The target was a putative sugar diacid recognition domain-containing protein from Bacillales.

Target sequence: MHITEELAYPIIEKLKTIVHYNINIMNESGVIVASTDSTRINQVHEGALYVLKQKSSLIIFENDLDKYHGSKEGINLPIEFMGEIIGVVGVTGSPWNWISL

Starting antibody Fv, numbered sequentially along VH and along VL: VH: EVQLVESGGGLVQPGGSLRLSCAASGFTFSDRSMNWVRQAPGKGLEWVSYIKKDGSKTYYADSVKGRFTISRDNAKNSLYLQMNSLRAEDTAVYYCARFKVVGVRPPGEPDRDYWGQGTLVTVSS VL: DIVMTQSPLSLPVTPGEPASISCRSSQSSPPGGGDIKVDWYLQKPGQSPQLLIYLTVLRASGVPDRFSGSGSGTDFTLKISRVEAEDVGVYYCMQSANLYTFGQGTRLEIK

This is the structural model for those sequences.
């Protein structure tokens, strides 16, 4: 199963009702296929590449170093279907503000 | 092409001062944070200092805190390290470095790390 | 402070054979939470360091696929599937979760 624009945007619309941060959906190649920031579409997200390869989440906390350019504070989570990771969802913003959701 | 060129190294006595410069070209200098890393002769790498792209934040290794000051002039595409109260253990090759940034890949050239060739600082009586 | 400890410190390898370098962090997490990630650098003789691996597992641009990184928690590994003569140099791991700290280095030599 592949994450496409048609599958991804409904996910963003549902998540927008829960969180008020930028949301990215990346496919199995780490390419952003849907975003609340349209300037990011079709770009590779290296945080997503990490999630896909490690099969684990990536949480980025506040850091005065700009090593995580483009991923800022936030979380990247695998999207699973039938035990397989098919994509990644990323939410920007301080992890402390939304970890308790 | 991205280039980083250090200068200002030399021989200095203990307690002396020296100012290192790093000339940057081939990228938008004001978009990138910068680092100094040193390597004592025959030894490993030691991170020395960091400065945020707009200069608003600086950090230092404990070994140099209070003696070294990192600064930048974005209009001149230049990074600086003011070294005061120099000690023999500060003897090293000093590298100017732009570390790899992780995130959404920028358009154009791949984002990667860049280091200068280094400049030697010798602190000796 | 997060201390990075490499093993071995000296690694003689026969060309064509695999090599493995270990890096261990003194903490599993920085202050404020999250996981440690490591970058791997190679400093070839007479050269400045160059990035091989970032975010523990991702190869930097232009790095041959015989290089791979792995690990989590406090234990991280760089592997070279088949060592070539051009791979000679000193390998450093670096954490960036709380400022920056390099390991002491591992000298890889052809025996």
């Amino acid at each position: 199963m592949h994450i496409t624009e048609e599958l991804a945007y409904p996910i963003i619309e549902k998540l927008k009702t829960i969180v008020h941060y930028n949301i990215n959906i990346m496919n199995e190649s780490g390419v952003i296929v849907a975003s609340t920031d349209s300037t990011r579409i079709n770009q590779v997200h290296e945080g997503a590449l990490y999630v896909l390869k490690q099969k684990s989440s990536l949480i980025i906390f506040e850091n005065d170093l700009d090593k995580y350019h483009g991923s800022k504070e936030g979380i990247n989570l695998p999207i699973e279907f039938m035990g397989e990771i098919i994509g990644v969802v990323g939410v920007t913003g301080s992890p402390w503000n939304w970890i308790s959701l | 092409e991205v280039q980083l060129v250090e200068s200002g190294g030399g021989l200095v006595q203990p307690g002396g001062s020296l100012r290192l410069s790093c000339a940057a070209s081939g990228f938008t200098f004001s978009d990138r944070s910068m680092n100094w890393v040193r390597q004592a002769p025959g030894k490993g790498l030691e991170w020395v200092s960091y400065i945020k792209k707009d200069g608003s934040k600086t950090y230092y290794a404990d070994s140099v805190k209070g003696r070294f000051t990192i600064s930048r002039d974005n209009a001149k595409n230049s990074l600086y390290l003011q070294m005061n109260s120099l000690r023999a253990e500060d003897t090293a090759v000093y590298y100017c470095a732009r570390f790899k940034v992780v995130g959404v890949r920028p358009p154009g050239e791949p984002d990667r790390d860049y280091w200068g060739q280094g400049t030697l600082v010798t602190v000796s009586s | 402070d997060i201390v990075m400890t490499q093993s071995p410190l000296s690694l003689p390898v026969t060309p064509g054979e695999p090599a493995s370098i270990s890096c261990r962090s003194s903490q599993s997490s920085p202050p404020g939470g999250g996981d440690i990630k490591v970058d791997w650098y190679l400093q070839k003789p007479g050269q400045s360091p160059q990035l091989l691996i970032y975010l523990t597992v991702l190869r930097a641009s232009g790095v041959p696929d015989r290089f791979s990184g792995s690990g989590s928690g406090t234990d991280f590994t760089l592997k070279i599937s088949r060592v070539e003569a051009e791979d000679v140099g000193v390998y450093y791991c670096m954490q960036s979760a709380n400022l920056y700290t390099f390991g002491q280095g591992t000298r890889l030599e052809i025996k």

All structures and effects on binding were computational predictions, not measurements.

Trial 1 changed G to L at VL position 32 and left the ranking essentially unchanged. Both residues only grazed target F61 and W96, so the added hydrophobic side chain in CDR-L1 apparently found little to cover. The starting design remained the current lead.

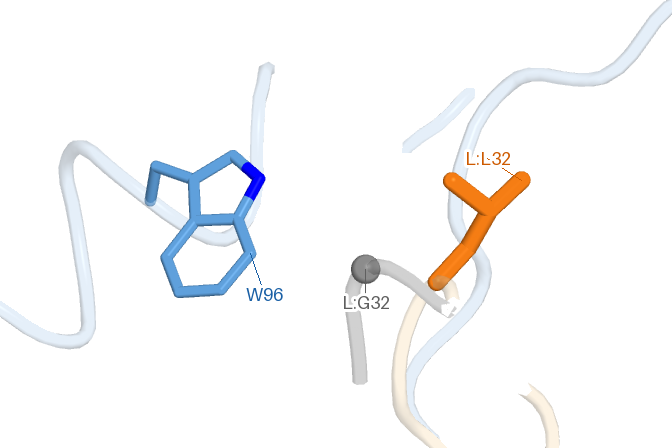
G to L at VL position 32 near target W96, with the old residue gray, the new one orange and the target blue. In every panel, a dashed line is a polar contact in that particular model; the discussion ignores those that don't recur across predictions.

Trial 2 combined K to R at VH position 57 with Y to F at VL position 100, and ranked level with the current lead. Arginine kept the salt bridge to target D64 but lost lysine's packing there, while phenylalanine lay against target L65 as tyrosine had. The pair was not kept.

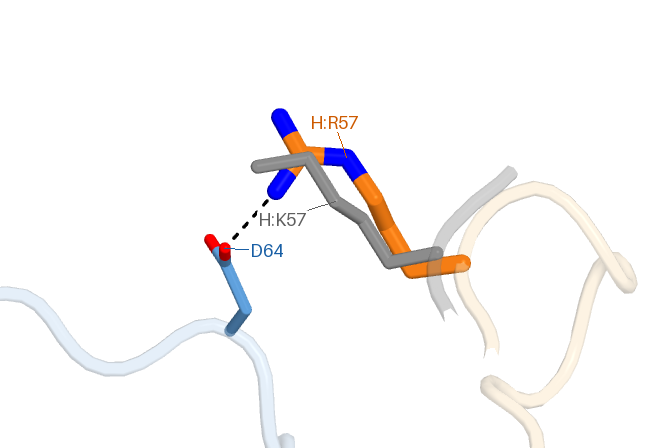
K to R at VH position 57, with target D64.

In trial 3, Y to V at VH position 59 and V to K at VL position 57 ranked far worse. The tyrosine had hydrogen-bonded to target D64, and VL V57 had rested against target K53 and Q54. The variant could not be placed reliably, so a lost hydrogen bond and repulsion from K53 were only possible explanations.

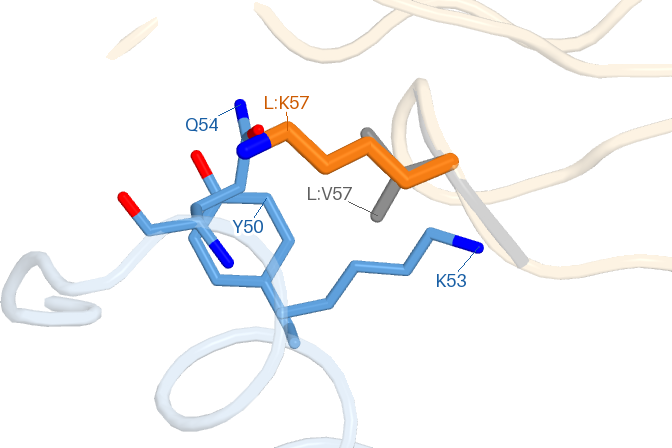
V to K at VL position 57, laid onto the earlier pose, with target Y50, K53 and Q54.

Trial 4 paired Y to L at VL position 54 with S to T at VL position 96, and was expected to hurt binding. Leucine could not supply the framework tyrosine's hydrogen bond to target E46 and scarcely reached it. Threonine exchanged serine's packing against target K67 for a backbone hydrogen bond. VH Y50 and Y59 also lost their hydrogen bonds to target D64.

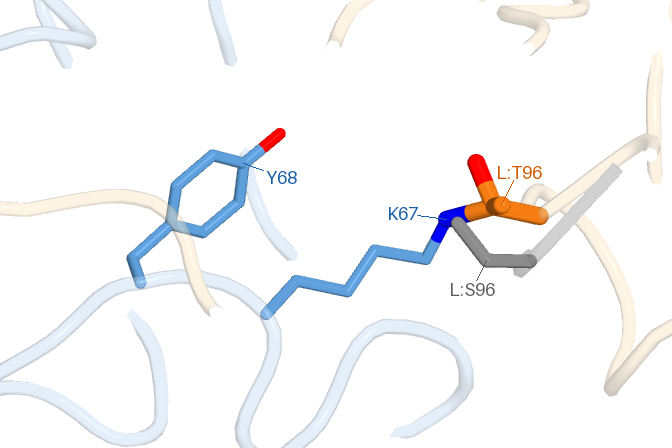
S to T at VL position 96, with target K67 and Y68.

Trial 5, Y to K at VH position 50 and V to I at VH position 102, ranked worse. Tyrosine had contacted target D64 and L65, whereas lysine merely brushed target D66. Isoleucine kept the backbone bond to target H69 and met E46, but gave up valine's contacts with K67 and Y68. Either edit could have loosened the hold on this target loop.

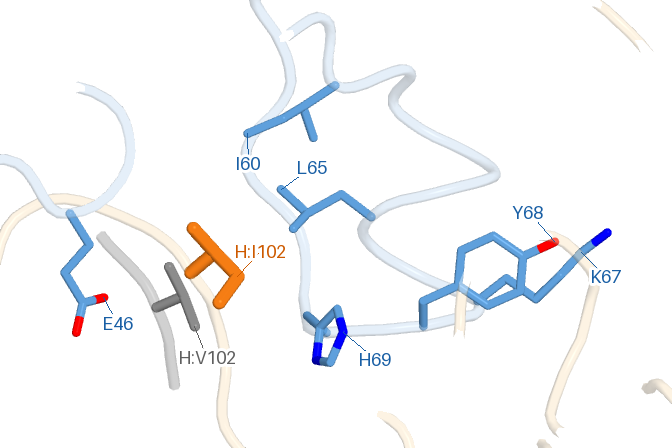
V to I at VH position 102, with target E46, I60, L65, K67, Y68 and H69.

Trial 6 introduced V to N at VH position 101 and L to P at VL position 55, which together were expected to hurt. Asparagine retained the contact with target H69 and added K67, and proline still met target Y50. These local contacts did not explain the decline, although VH Y50 and Y59 again lost hydrogen bonds to target D64.

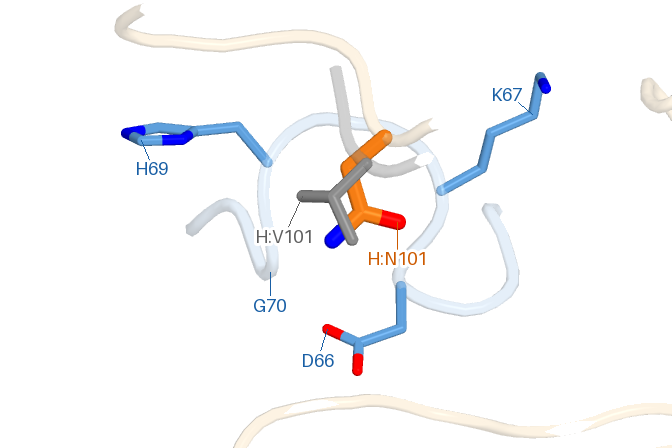
V to N at VH position 101, with target D66, K67, H69 and G70.

In trial 7, L to G at VL position 58 made little difference to the ranking and was not kept. Leucine's packing against target E46 and L49 disappeared, as did the hydrogen bond from VL Y54 to E46. New hydrogen bonds from VH Y50 to target D66 and from the VL S96 backbone to target K67 may have compensated.

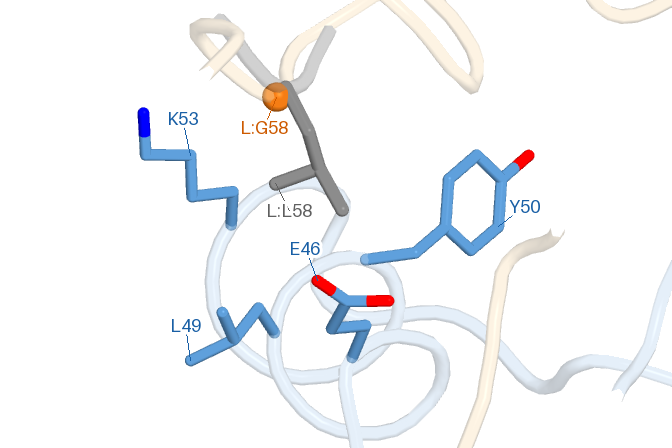
L to G at VL position 58, with target E46, L49, Y50 and K53.

Trial 8, Y to F at VL position 100 alone, ranked better and became the current lead. Either ring sat against target L65, a nonpolar neighbor that plausibly suited the loss of the hydroxyl. Packing increased elsewhere, including VH P107 against target V44, although VH S33 lost its hydrogen bond to target D66. The comparison suggested that VH R57 had offset this benefit in trial 2.

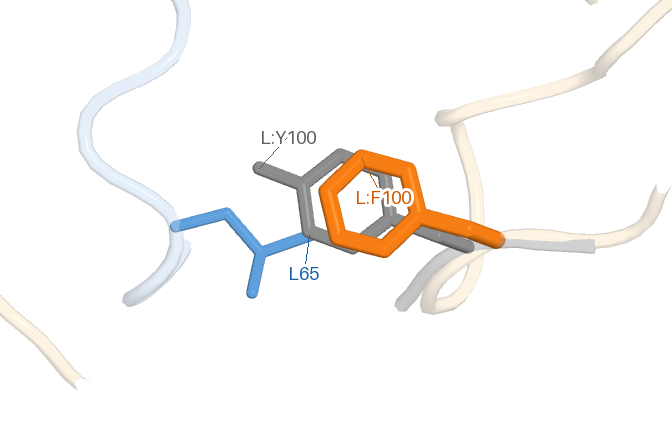
Y to F at VL position 100, with target L65.

Trial 9 changed G to E at VH position 103 and P to I at VH position 110; the pair was expected to help and was carried forward. Glutamate preserved glycine's backbone hydrogen bonds to target E46, despite bringing like charges together, and neither residue at position 110 touched the target consistently. VH V104 gained backbone bonding to target H69 and packing against S71, while VL D39 lost its salt bridge to target K67. CDR-H3 may have settled more favorably, but neither edit could be credited alone.

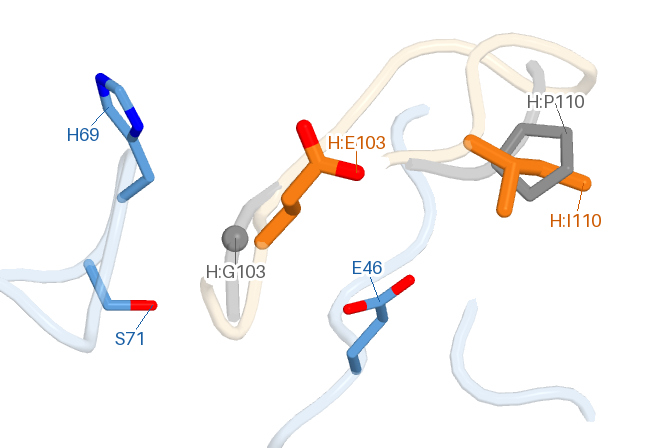
G to E at VH position 103 and P to I at VH position 110, with target E46, H69 and S71.

With R to D at VH position 105, trial 10 ranked worse. Arginine had formed a salt bridge with target E46 and paired its backbone with target V44. Aspartate instead engaged target N24, R40 and T92 in a shifted pose, and VH V102 and E103 lost backbone bonds to target H69 and E46. Reversing the charge probably removed an anchor for CDR-H3.

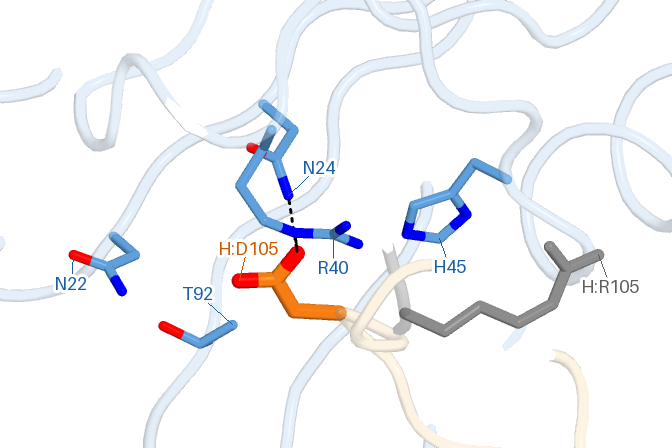
R to D at VH position 105, with the earlier binder laid onto the new pose beside target N22, N24, R40, H45 and T92.

Trial 11 combined G to D at VL position 32 with L to F at VL position 58, and was expected to hurt considerably. Aspartate stayed at the fringe, while phenylalanine added target K53 to leucine's contacts with L49 and Y50. Backbone hydrogen bonds from VL G71 to target Q54 and from VH V104 to target H69 were lost. Crowding by the ring was possible, but its effect was not isolated.

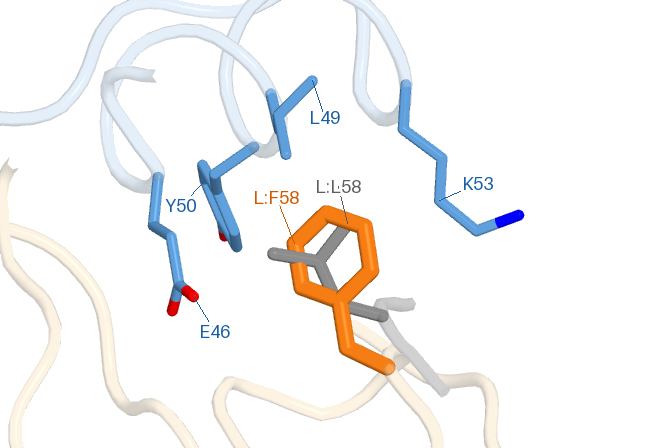
L to F at VL position 58, with target E46, L49, Y50 and K53.

In trial 12, V to R at VH position 101 and K to H at VL position 37 ranked better, and both entered the current lead. Valine had touched target K67 and H69; arginine kept H69 and reached D66, forming a salt bridge. Histidine lay against target Y50 as lysine had. The new charge pair was a plausible contributor, though histidine's share was unknown.

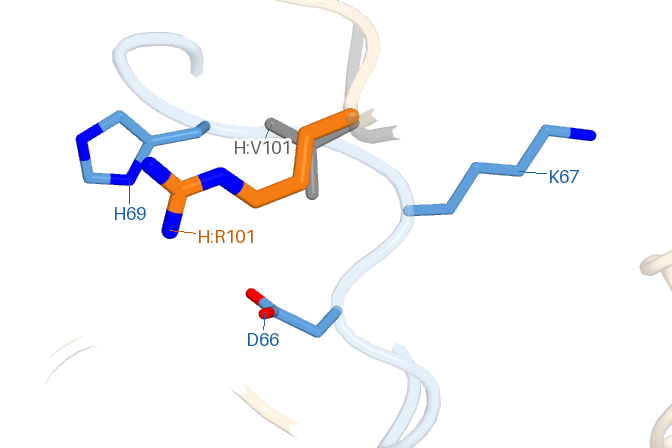
V to R at VH position 101, with target D66, K67 and H69.

Trial 13 changed R to E at VH position 101 and was expected to hurt. Glutamate still touched target D66 and gained a hydrogen bond to target H69, but the salt bridge vanished, as did the hydrogen bond from VH S33 to D66. This supported a preference for positive over negative charge beside that aspartate.

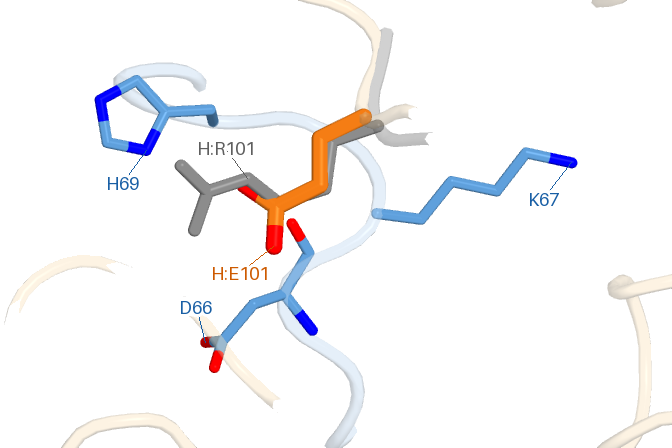
R to E at VH position 101, with target D66, K67 and H69.

Trial 14, R to I at VH position 101 with E to G at VH position 103, ranked far worse. Isoleucine retained only the contact with target H69, and VH S33 also let go of target D66. Glycine kept the backbone bonds to target E46. Disengagement from D66 and a more flexible loop could both have contributed.

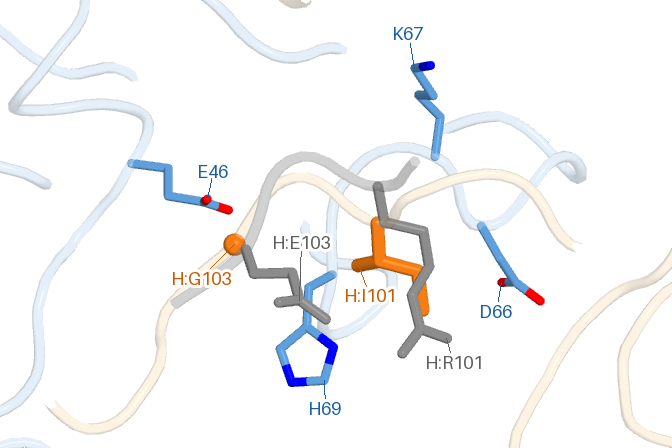
R to I at VH position 101 and E to G at VH position 103, with target E46, D66, K67 and H69.

In trial 15, L to R at VL position 99 was expected neither to help nor to hurt, and the current lead stood. Both side chains only skimmed target L65, and the new charge found no partner on the target.

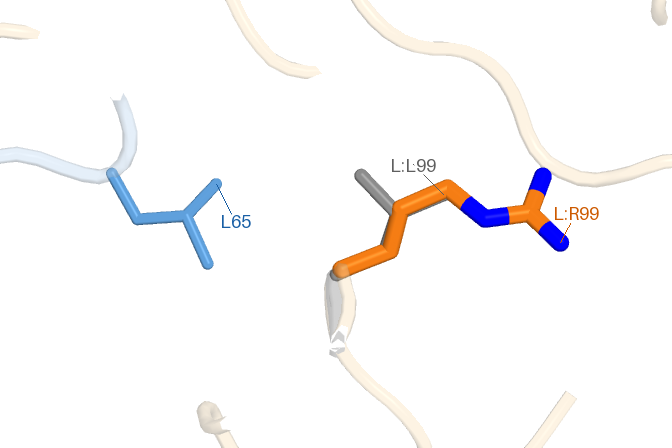
L to R at VL position 99, with target L65.

Trial 16 changed V to A at VL position 57, ranked about the same and was not adopted. Valine had leaned on target Y50 and K53, whereas alanine touched Q54 and made a backbone hydrogen bond to K53. VL G71 lost its bond to target Q54, so gains and losses seemed to cancel.

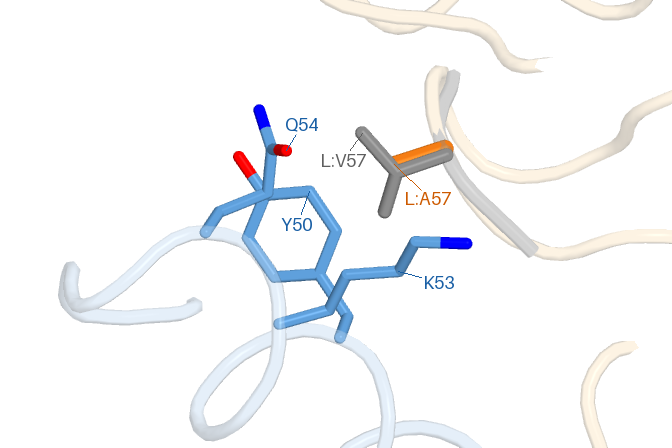
V to A at VL position 57, with target Y50, K53 and Q54.

Trial 17 paired E to D at VH position 103 with L to Y at VL position 55, and ranked far worse. Aspartate kept the backbone bonds to target E46, and tyrosine extended leucine's contact with target Y50 to L58 and Y68. However, VH R101 lost packing against target D66, as did VL L58 against target Y50. The larger ring may have disturbed the fit, though the contacts did not clearly account for so large a drop.

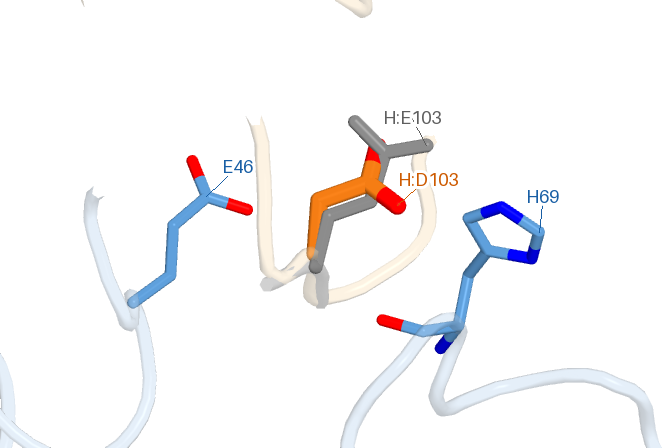
E to D at VH position 103, with target E46 and H69.

The best design overall came from trial 12 and ranked far better than the start, with a confidently predicted interface. It carried VH R101, E103 and I110, together with VL H37 and F100.

Final sequence: VH: EVQLVESGGGLVQPGGSLRLSCAASGFTFSDRSMNWVRQAPGKGLEWVSYIKKDGSKTYYADSVKGRFTISRDNAKNSLYLQMNSLRAEDTAVYYCARFKRVEVRPPGEIDRDYWGQGTLVTVSS VL: DIVMTQSPLSLPVTPGEPASISCRSSQSSPPGGGDIHVDWYLQKPGQSPQLLIYLTVLRASGVPDRFSGSGSGTDFTLKISRVEAEDVGVYYCMQSANLFTFGQGTRLEIK

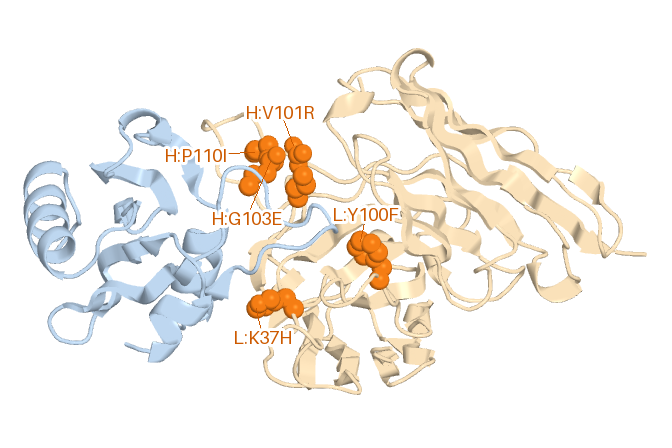
The final complex, with the target pale blue, the binder pale orange and side chains that differ from the start as orange spheres.

The predictions favored a binder whose CDR-H3 backbone, at VH positions 102 to 105, hydrogen-bonded to target V44, E46, K67 and H69. Positive side chains met the target's acids: VH K100 and R105 at E46, VH R101 at D66, and VH K52 and K57 at D64. Tyrosines supplied hydrogen bonds from VH positions 50 and 59 to target D64 and from VL position 54 to target E46, whereas phenylalanine was preferred at VL position 100, beside target L65. Aliphatic residues at VL positions 55, 57 and 58 covered the helix around target Y50, and the latter two each tolerated a smaller residue. VH E103, VH I110 and VL H37 were favored only as parts of paired edits.

The clearest thing to avoid was negative charge at VH position 101 or 105. On the weaker evidence of paired edits, the predictions also disfavored replacing the hydrogen-bonding tyrosines, placing lysine at VL position 57 beside target K53, and introducing proline at VL position 55 or aromatic bulk at VL position 55 or 58.